# Shaping a nanobody against a Wzt C-terminal domain

A lone histidine sits in a loop at this binding site, among strands bearing both polar and nonpolar side chains. The target is a Wzt C-terminal domain-containing protein from unclassified Candidatus Omnitrophota, possibly just one domain of it, and the binder is a nanobody. All structures and binding outcomes here come from computed models of the complex, not from measurements.

Target sequence: MQVNSAILADFVQENHGKLYITGGGIDTLFANAAPVRHPSLGIAFRLTLSPAELGRTHELEILLVNADGGRIATVKAKIQAERPVQSTGWPVSVPLALNFAQIEFPVFGEYQFELMVNNSSINTIPFRVVQAPTVQRPA

Starting nanobody: QVQLQESGGGLVQAGGSLRLSCVASGRLLLTGRVVWFRQAPGKERKFVAAIMDGYRIYAESVKGRFTISRDNAKNTVHLQMNSLKPEDTAVYYCHSQEGPTLPDYWGKGTQVTVSS

Here is the predicted structure of the unmutated complex.
């Protein structure tokens, strides 16, 4: 099973085989102070399955991991994709959308989301949480 | 005039089975993303299973015990629940939304009670 695309966004949704992505392409989150509580962070994947993987149940796990390898959050699910009625030679793919509300980052630094399928890591999305730059303002 | 209606809940002993149905009326078609949620007393609604075009997703807690299916001819989605456990006790809700800018629809729920 392979990832065709992977993206962080403000919000993601799947419907009728489409991914609806608002504020996509995040690689950096800014905050004034740690610990950081971010109101909404979405992740989207499009997975391509081999013919042998169709009709079978696969275990999914999405991990949020800090720079030291510590696991901050974990979501587990199972996915099953059906064989198409007509084989066209075009690879079967499925979209996945997940949103995290009020996600907490203990410190500034580097983080990543890991997508695990059947206990094997198949994709990572790195990003940073950094202190917002100080803007000069008349006081 | 648009309604989702769940049915098939009830009282069952642990290890038993129930089959829930979600039927749409009016202009609502259950051909897109349809989701089953459940809510135990005093707890938040939790995801159980979803059916999309060509694939299904299940919560880890239902680990091969539940099967979601769709009958487009009857405009119906089913949740087959096997090997039921007391922790499956909840009100089960069917949810449908055709897209992010369109109305979403919820059923009234059907009670599932699993006795130990």
């Amino acid at each position: 099973m392979q990832v065709n695309s992977a993206i962080l966004a403000d919000f993601v949704q799947e419907n009728h085989g489409k991914l609806y992505i608002t504020g996509g392409g995040i690689d950096t989150l800014f905050a004034n102070a740690a610990p950081v509580r971010h109101p909404s962070l979405g992740i989207a994947f499009r997975l391509t399955l081999s013919p042998a993987e169709l009709g079978r149940t696969h275990e999914l796990e999405i991990l949020l991991v800090n720079a030291d390898g510590g696991r901050i959050a974990t979501v587990k699910a199972k996915i099953q994709a059906e064989r198409p009625v007509q084989s066209t030679g075009w690879p079967v793919s499925v979209p996945l959308a997940l949103n995290f509300a009020q996600i907490e980052f203990p410190v500034f630094g580097e983080y990543q989301f890991e997508l695990m399928v059947n206990n094997s890591s198949i994709n990572t999305i790195p990003f940073r949480v950094v202190q917002a730059p100080t803007v000069q303002r008349p006081a | 005039q648009v309604q989702l209606q769940e049915s098939g809940g009830g009282l069952v002993q642990a290890g038993g089975s129930l089959r829930l149905s979600c039927v749409a009326s009016g202009r609502l078609l259950l051909t897109g993303r349809v989701v089953w949620f459940r809510q135990a007393p005093g707890k938040e609604r939790k995801f159980v299973a979803a059916i999309m075009d060509g694939y299904r997703i299940y919560a880890e807690s239902v680990k091969g015990r539940f099967t979601i299916s769709r009958d487009n001819a009857k405009n119906t989605v089913h949740l087959q629940m096997n090997s039921l456990k007391p922790e499956d006790t909840a009100v089960y809700y069917c949810h449908s939304q055709e897209g992010p800018t369109l109305p979403d629809y919820w059923g009234k729920g059907t009670q599932v009670t699993v006795s130990s």

Residues are numbered sequentially along each chain, not by an antibody scheme. Each step alters the working design, the best so far, and is compared with it.

## Step 1

What does lysine in place of Gln97 do? This CDR3 glutamine hydrogen-bonds to the target's Gln13 and makes a backbone hydrogen bond with its Asn15.

Predicted binding is stronger, and Lys97 joins the working design. It keeps the backbone bond and packs against Gln13, while the binder's Arg33 loses its bond to Asn15. Lysine's long carbon chain may suit this surface, though the contacts do not fully explain the gain.

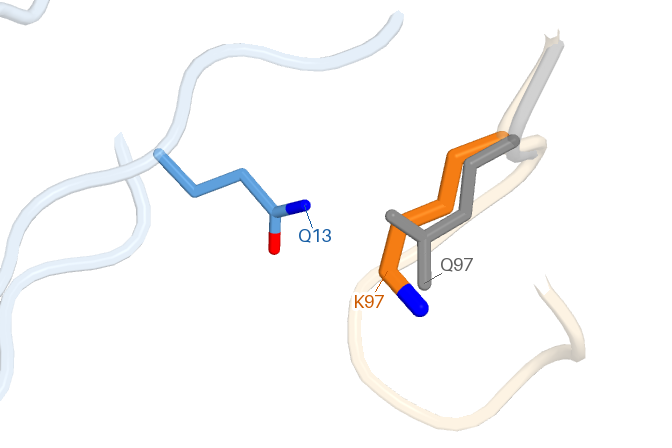
Lysine in place of Gln97 beside the target's Gln13, with the old side chain gray, the new one orange and target residues blue. These views use one predicted model apiece and draw its polar contacts as dashes; the discussion ignores those that don't recur across predictions.

## Step 2

Can asparagine serve in place of Tyr55? The CDR2 tyrosine rests on the target's Ile79, Ala81, Val94 and Pro95, and hydrogen-bonds to the Pro95 backbone.

Predicted binding is far weaker, and no reliable complex emerges. A short polar side chain probably leaves this nonpolar patch uncovered.

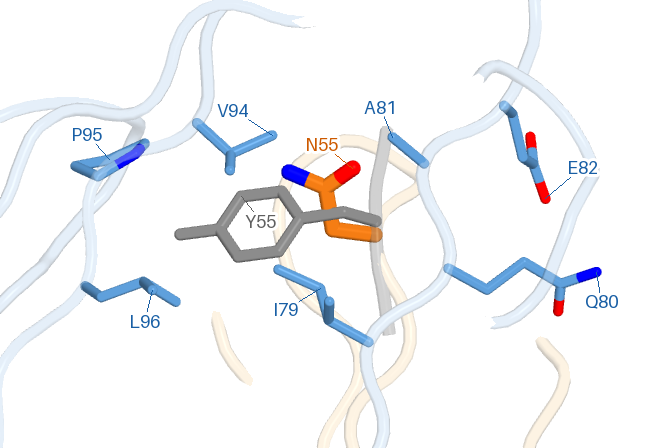
Asparagine in place of Tyr55, overlaid on the earlier pose, with target residues including Ile79, Ala81, Val94 and Pro95.

## Step 3

How does tryptophan in place of Tyr55 fare on the same patch?

The substitution is predicted to be severely damaging, leaving the binder's position uncertain. Aromatic character alone seems insufficient: the larger ring system may fit poorly, and it lacks tyrosine's hydroxyl.

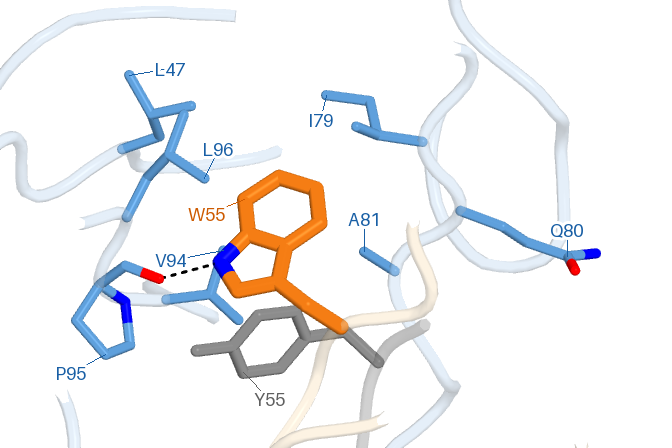
Tryptophan in place of Tyr55, with target residues including Ile79, Val94, Pro95 and Leu96.

## Step 4

What follows from phenylalanine in place of Pro100, the CDR3 residue lying against the target's Tyr20?

Predicted binding is much weaker, with no dependable binding arrangement. Proline restricts the backbone and offers a compact ring that packs well on aromatics. Phenylalanine may sacrifice both loop shape and fit.

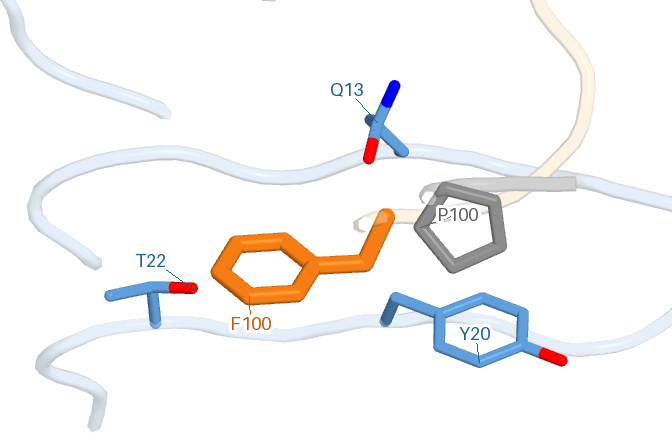
Phenylalanine in place of Pro100, with the target's Gln13, Tyr20 and Thr22.

## Step 5

Does methionine in place of Tyr55 suit the target patch around Ile79 and Val94?

Predicted binding is weaker, though the drop is smaller than with asparagine or tryptophan. The complex is again uncertain. A flexible, nonpolar chain might cover part of the patch, but supplies neither a flat ring nor a hydroxyl.

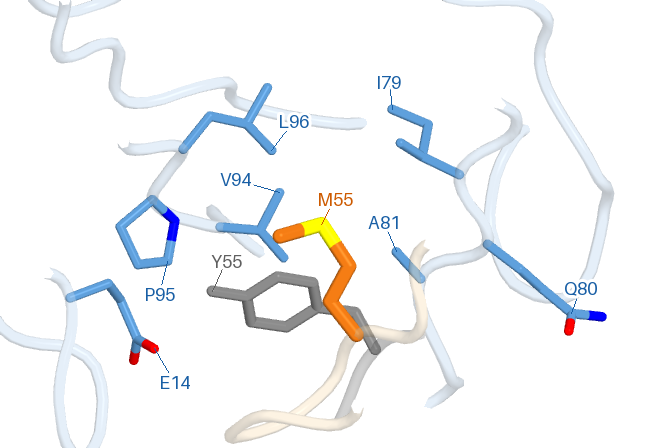
Methionine in place of Tyr55, with target residues including Ile79, Ala81, Val94 and Pro95.

## Step 6

What happens with asparagine in place of Gly54? This CDR2 glycine bonds backbone to backbone with the target's Glu82.

The substitution is predicted to be advantageous and is carried forward. Asn54 retains that bond and adds one to the backbone of the target's Ser93. Nearby, the binder's Asp53 now packs against and hydrogen-bonds to the target's His16, and its Tyr55 reaches Leu96. Asparagine accepts many of the turn shapes open to glycine, so it plausibly adds a contact without straining the loop.

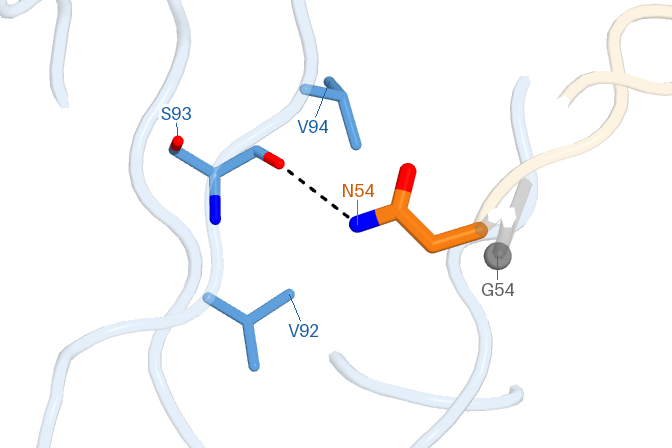
Asparagine in place of Gly54, with the target's Val92, Ser93 and Val94.

## Step 7

What comes of leucine in place of Thr31 together with arginine in place of Tyr55? The CDR1 threonine only grazes the target's His16, while the tyrosine covers the nonpolar patch, now including Leu96.

Together they make predicted binding far weaker, and no trustworthy complex results. Putting a charge on that patch is the likelier cause, given the earlier results at position 55, but the leucine's effect cannot be separated.

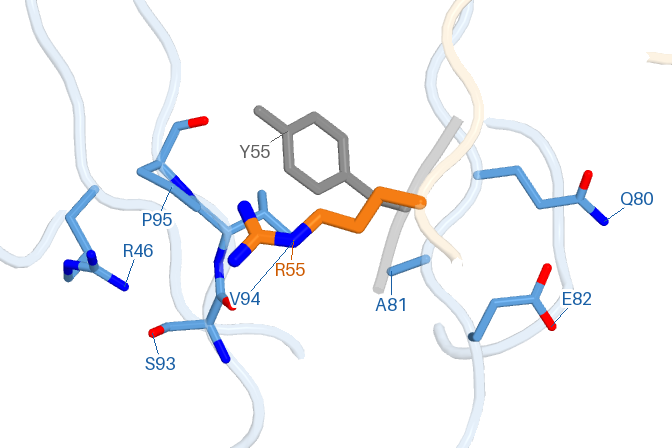
Arginine in place of Tyr55, overlaid on the earlier pose, with target residues including Arg46, Ala81, Val94 and Pro95.

## Step 8

How does aspartate in place of Pro100 affect the binder where it meets the target's Tyr20?

It is predicted to be very damaging, and the binder finds no convincing position. Since a bulky aromatic and a small acid both fare badly, proline's own shape and rigidity probably matter.

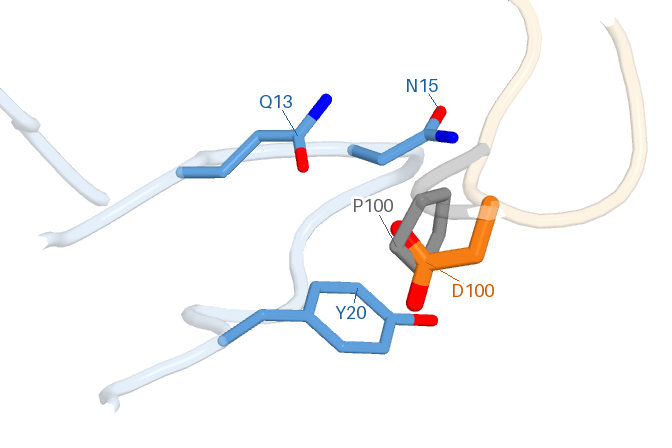
Aspartate in place of Pro100, overlaid on the earlier pose, with the target's Gln13, Asn15 and Tyr20.

## Step 9

What does asparagine in place of Gly32 bring? This CDR1 glycine just brushes the target's His16.

The substitution is predicted to be tolerated, with no clear gain, so glycine stays. Asn32 hydrogen-bonds to the target's Asn15 and His16, including the His16 backbone, and packs against the histidine. However, the binder's Asp53 loses its hydrogen bond to His16, and its framework residue Glu60 leaves the target's Lys76. The gains and losses may cancel.

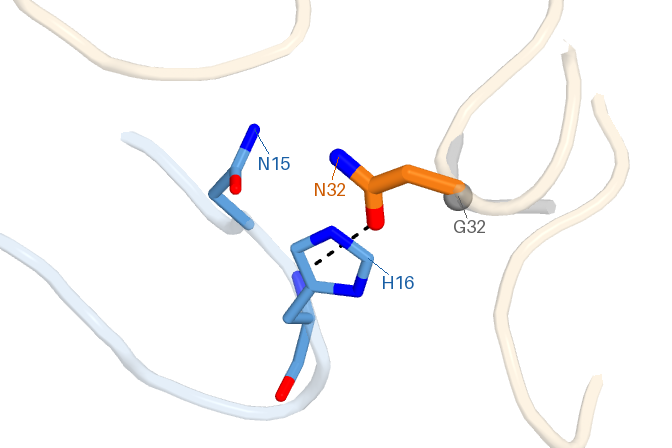
Asparagine in place of Gly32, with the target's Asn15 and His16.

## Step 10

How do valine in place of Asp53 and glutamine in place of Tyr58 act together in CDR2? The aspartate packs against and hydrogen-bonds to the target's His16, and the tyrosine pairs its backbone with the target's Lys78.

Predicted binding is stronger, and both enter the working design. Val53 packs on His16, whose hydrogen-bond partner is now the binder's Thr31. Gln58 keeps the backbone pairing and also lies against Lys78, which the binder's Lys63 no longer touches. The binder's Met52 packs on the target's Glu14, as it did at the start.

Valine may spare the cost of partly burying a charge, and glutamine may fit better alongside lysine, but neither can be credited alone.

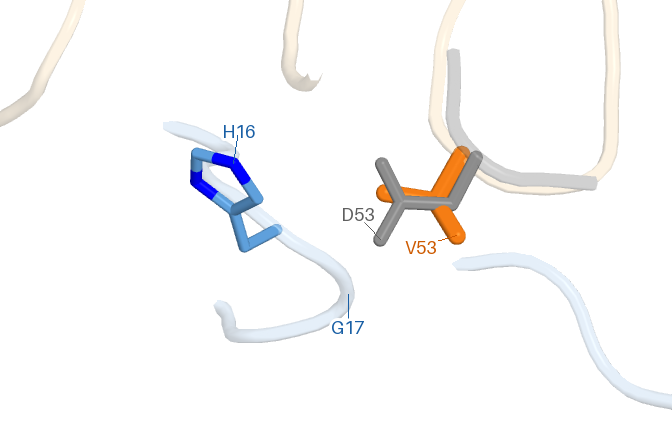
Valine in place of Asp53, with the target's His16 and Gly17.

## Step 11

What is the effect of glutamate in place of Ile57, a CDR2 residue that packs on the target's Ile79?

Predicted binding becomes much weaker, and the model settles on no credible complex. A carboxylate would give up water here for a nonpolar neighbor that cannot compensate, which likely explains the loss.

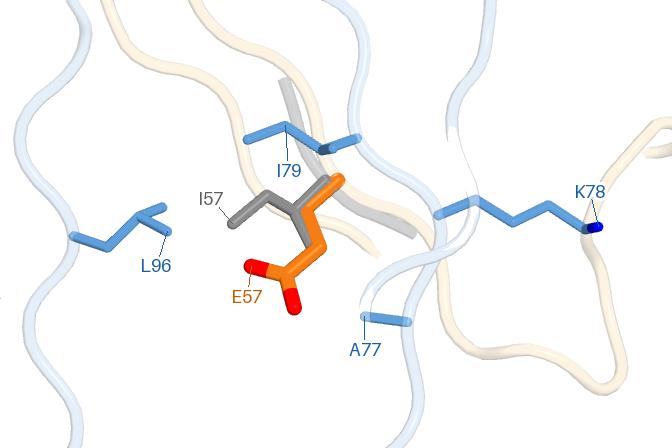
Glutamate in place of Ile57, overlaid on the earlier pose, with the target's Ala77, Lys78, Ile79 and Leu96.

## Step 12

Does aspartate in place of Leu29 matter? This CDR1 leucine has no consistent contact with the target.

Predicted binding is essentially unchanged, and leucine stays. Asp29 only skims the target's His16, suggesting that the position is peripheral enough to accept a charge.

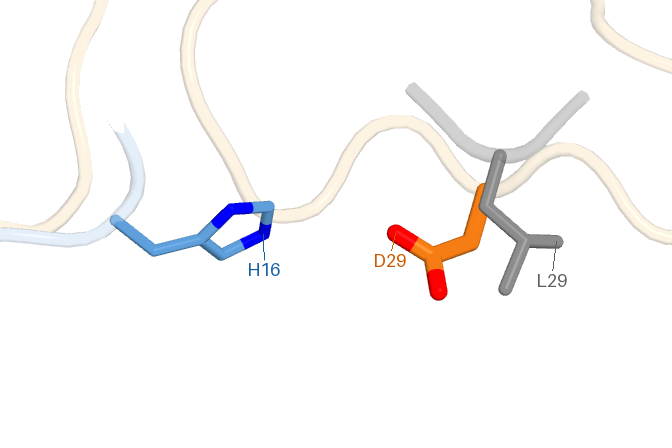
Aspartate in place of Leu29, with the target's His16.

## Step 13

Can isoleucine in place of Tyr55 take over the tyrosine's packing on the target's nonpolar patch?

The prediction is for far weaker binding, without a well-defined complex. Isoleucine is nonpolar, but its short, branched shape probably cannot span the patch, and its side chain cannot hydrogen-bond to the target's Pro95.

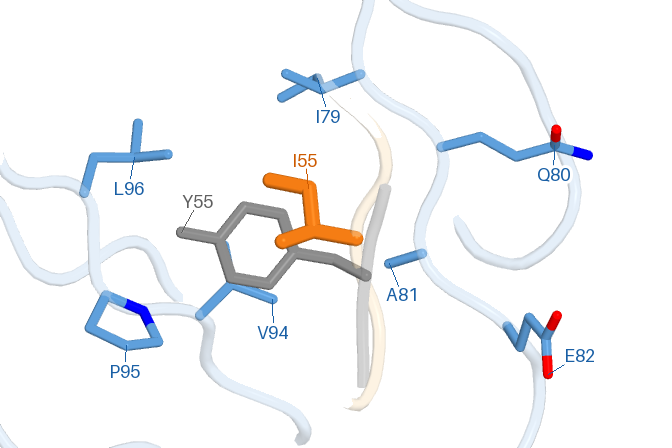
Isoleucine in place of Tyr55, with target residues including Ile79, Ala81, Val94 and Pro95.

## Step 14

What changes with leucine in place of Ile57, against the target's Ile79?

This substitution is predicted to be advantageous, and the working design takes it up. Leu57 packs on the same Ile79, so the contacts do not explain the gain. Unlike glutamate, leucine keeps the spot nonpolar, and branching farther from the backbone may improve the fit.

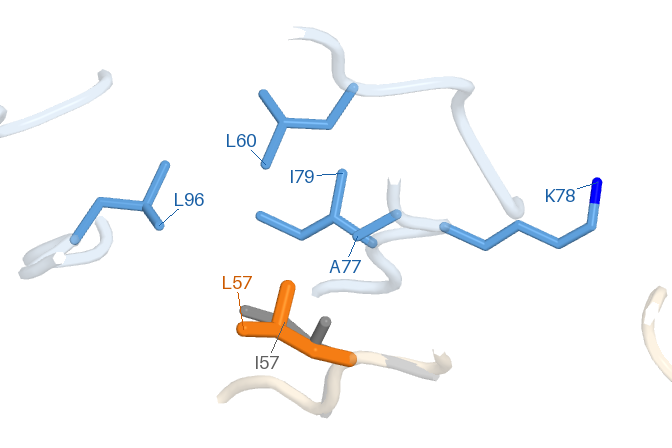
Leucine in place of Ile57, with target residues including Leu60, Ile79 and Leu96.

## Step 15

How does aspartate in place of Glu98 fare? The CDR3 glutamate makes a backbone hydrogen bond with the target's Asn15.

The shorter acid is predicted to be tolerated but no better, so glutamate remains. Asp98 loses the bond and only lightly touches the target's Asn15 and His16, which suggests that this bond contributes little.

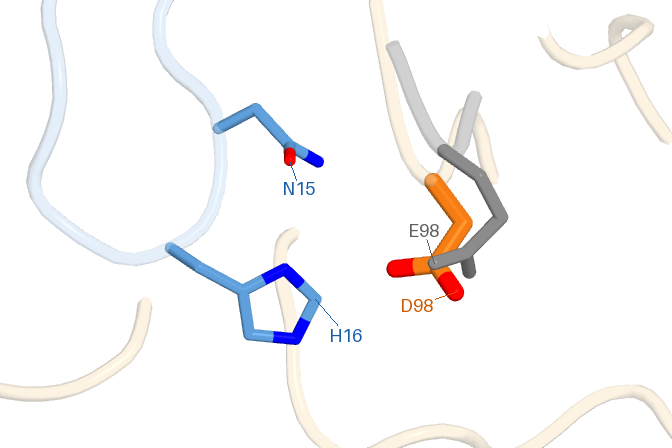
Aspartate in place of Glu98, with the target's Asn15 and His16.

## Step 16

What about valine in place of Tyr55, whose ring covers the nonpolar patch and whose hydroxyl reaches the target's Pro95?

Predicted binding is much weaker, and tyrosine stays. Val55 still packs on the target's Ile79, Ala81 and Val94, but loses both the packing and the hydrogen bond at Pro95. Partial coverage appears not to be enough.

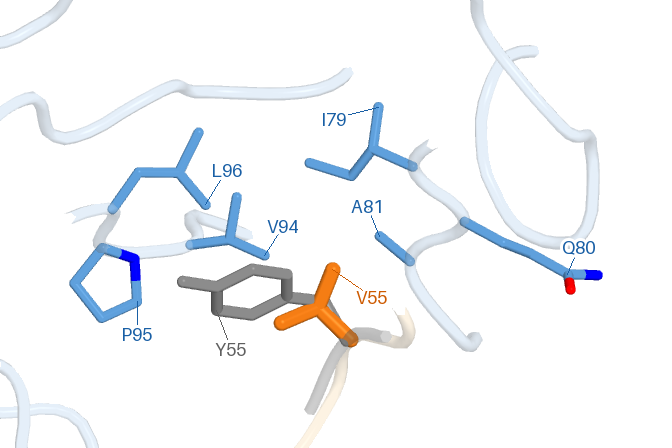
Valine in place of Tyr55, with target residues including Ile79, Ala81, Val94 and Pro95.

## The resulting design

The best design overall comes from step 14 and carries Val53, Asn54, Leu57, Gln58 and Lys97. Its interface is modelled with confidence, and its predicted binding is far stronger than the starting nanobody's.

Final sequence: QVQLQESGGGLVQAGGSLRLSCVASGRLLLTGRVVWFRQAPGKERKFVAAIMVNYRLQAESVKGRFTISRDNAKNTVHLQMNSLKPEDTAVYYCHSKEGPTLPDYWGKGTQVTVSS

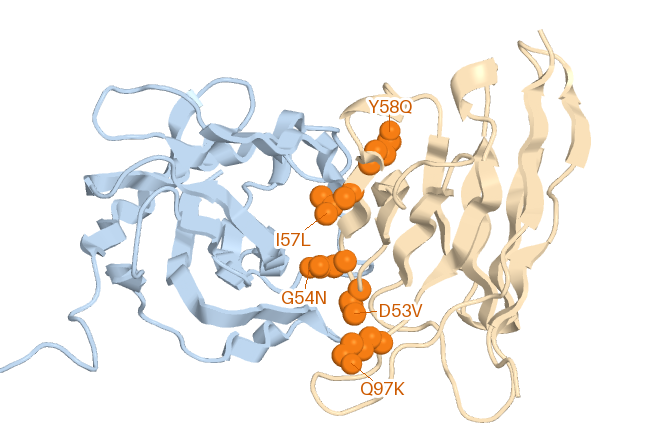
The whole final complex, with the target pale blue, the binder pale orange and side chains that differ from the start as orange spheres.

## What this target wants

The predictions favor an interface built on CDR2. Binder positions 54, 56 and 58 pair their backbones with the target's Glu82, Gln80 and Lys78, and Arg56 adds a salt bridge to Glu82. Between them, position 55 favors tyrosine, which spans the nonpolar patch and bonds to the Pro95 backbone. Position 57 favors a nonpolar side chain, preferably leucine, against Ile79. Asparagine at 54 reaches the target's Ser93, while valine at 53 and glutamine at 58 are supported only as a pair.

In CDR3, the models prefer lysine at 97 beside the target's Gln13 and proline at 100 against its Tyr20. They argue against every tested replacement of the binder's Tyr55, an acid at 57, and phenylalanine or aspartate at 100. Binder positions 29, 32 and 98, near the target's Asn15 and His16, appear more forgiving, but extra hydrogen bonds from position 32 bring no predicted benefit.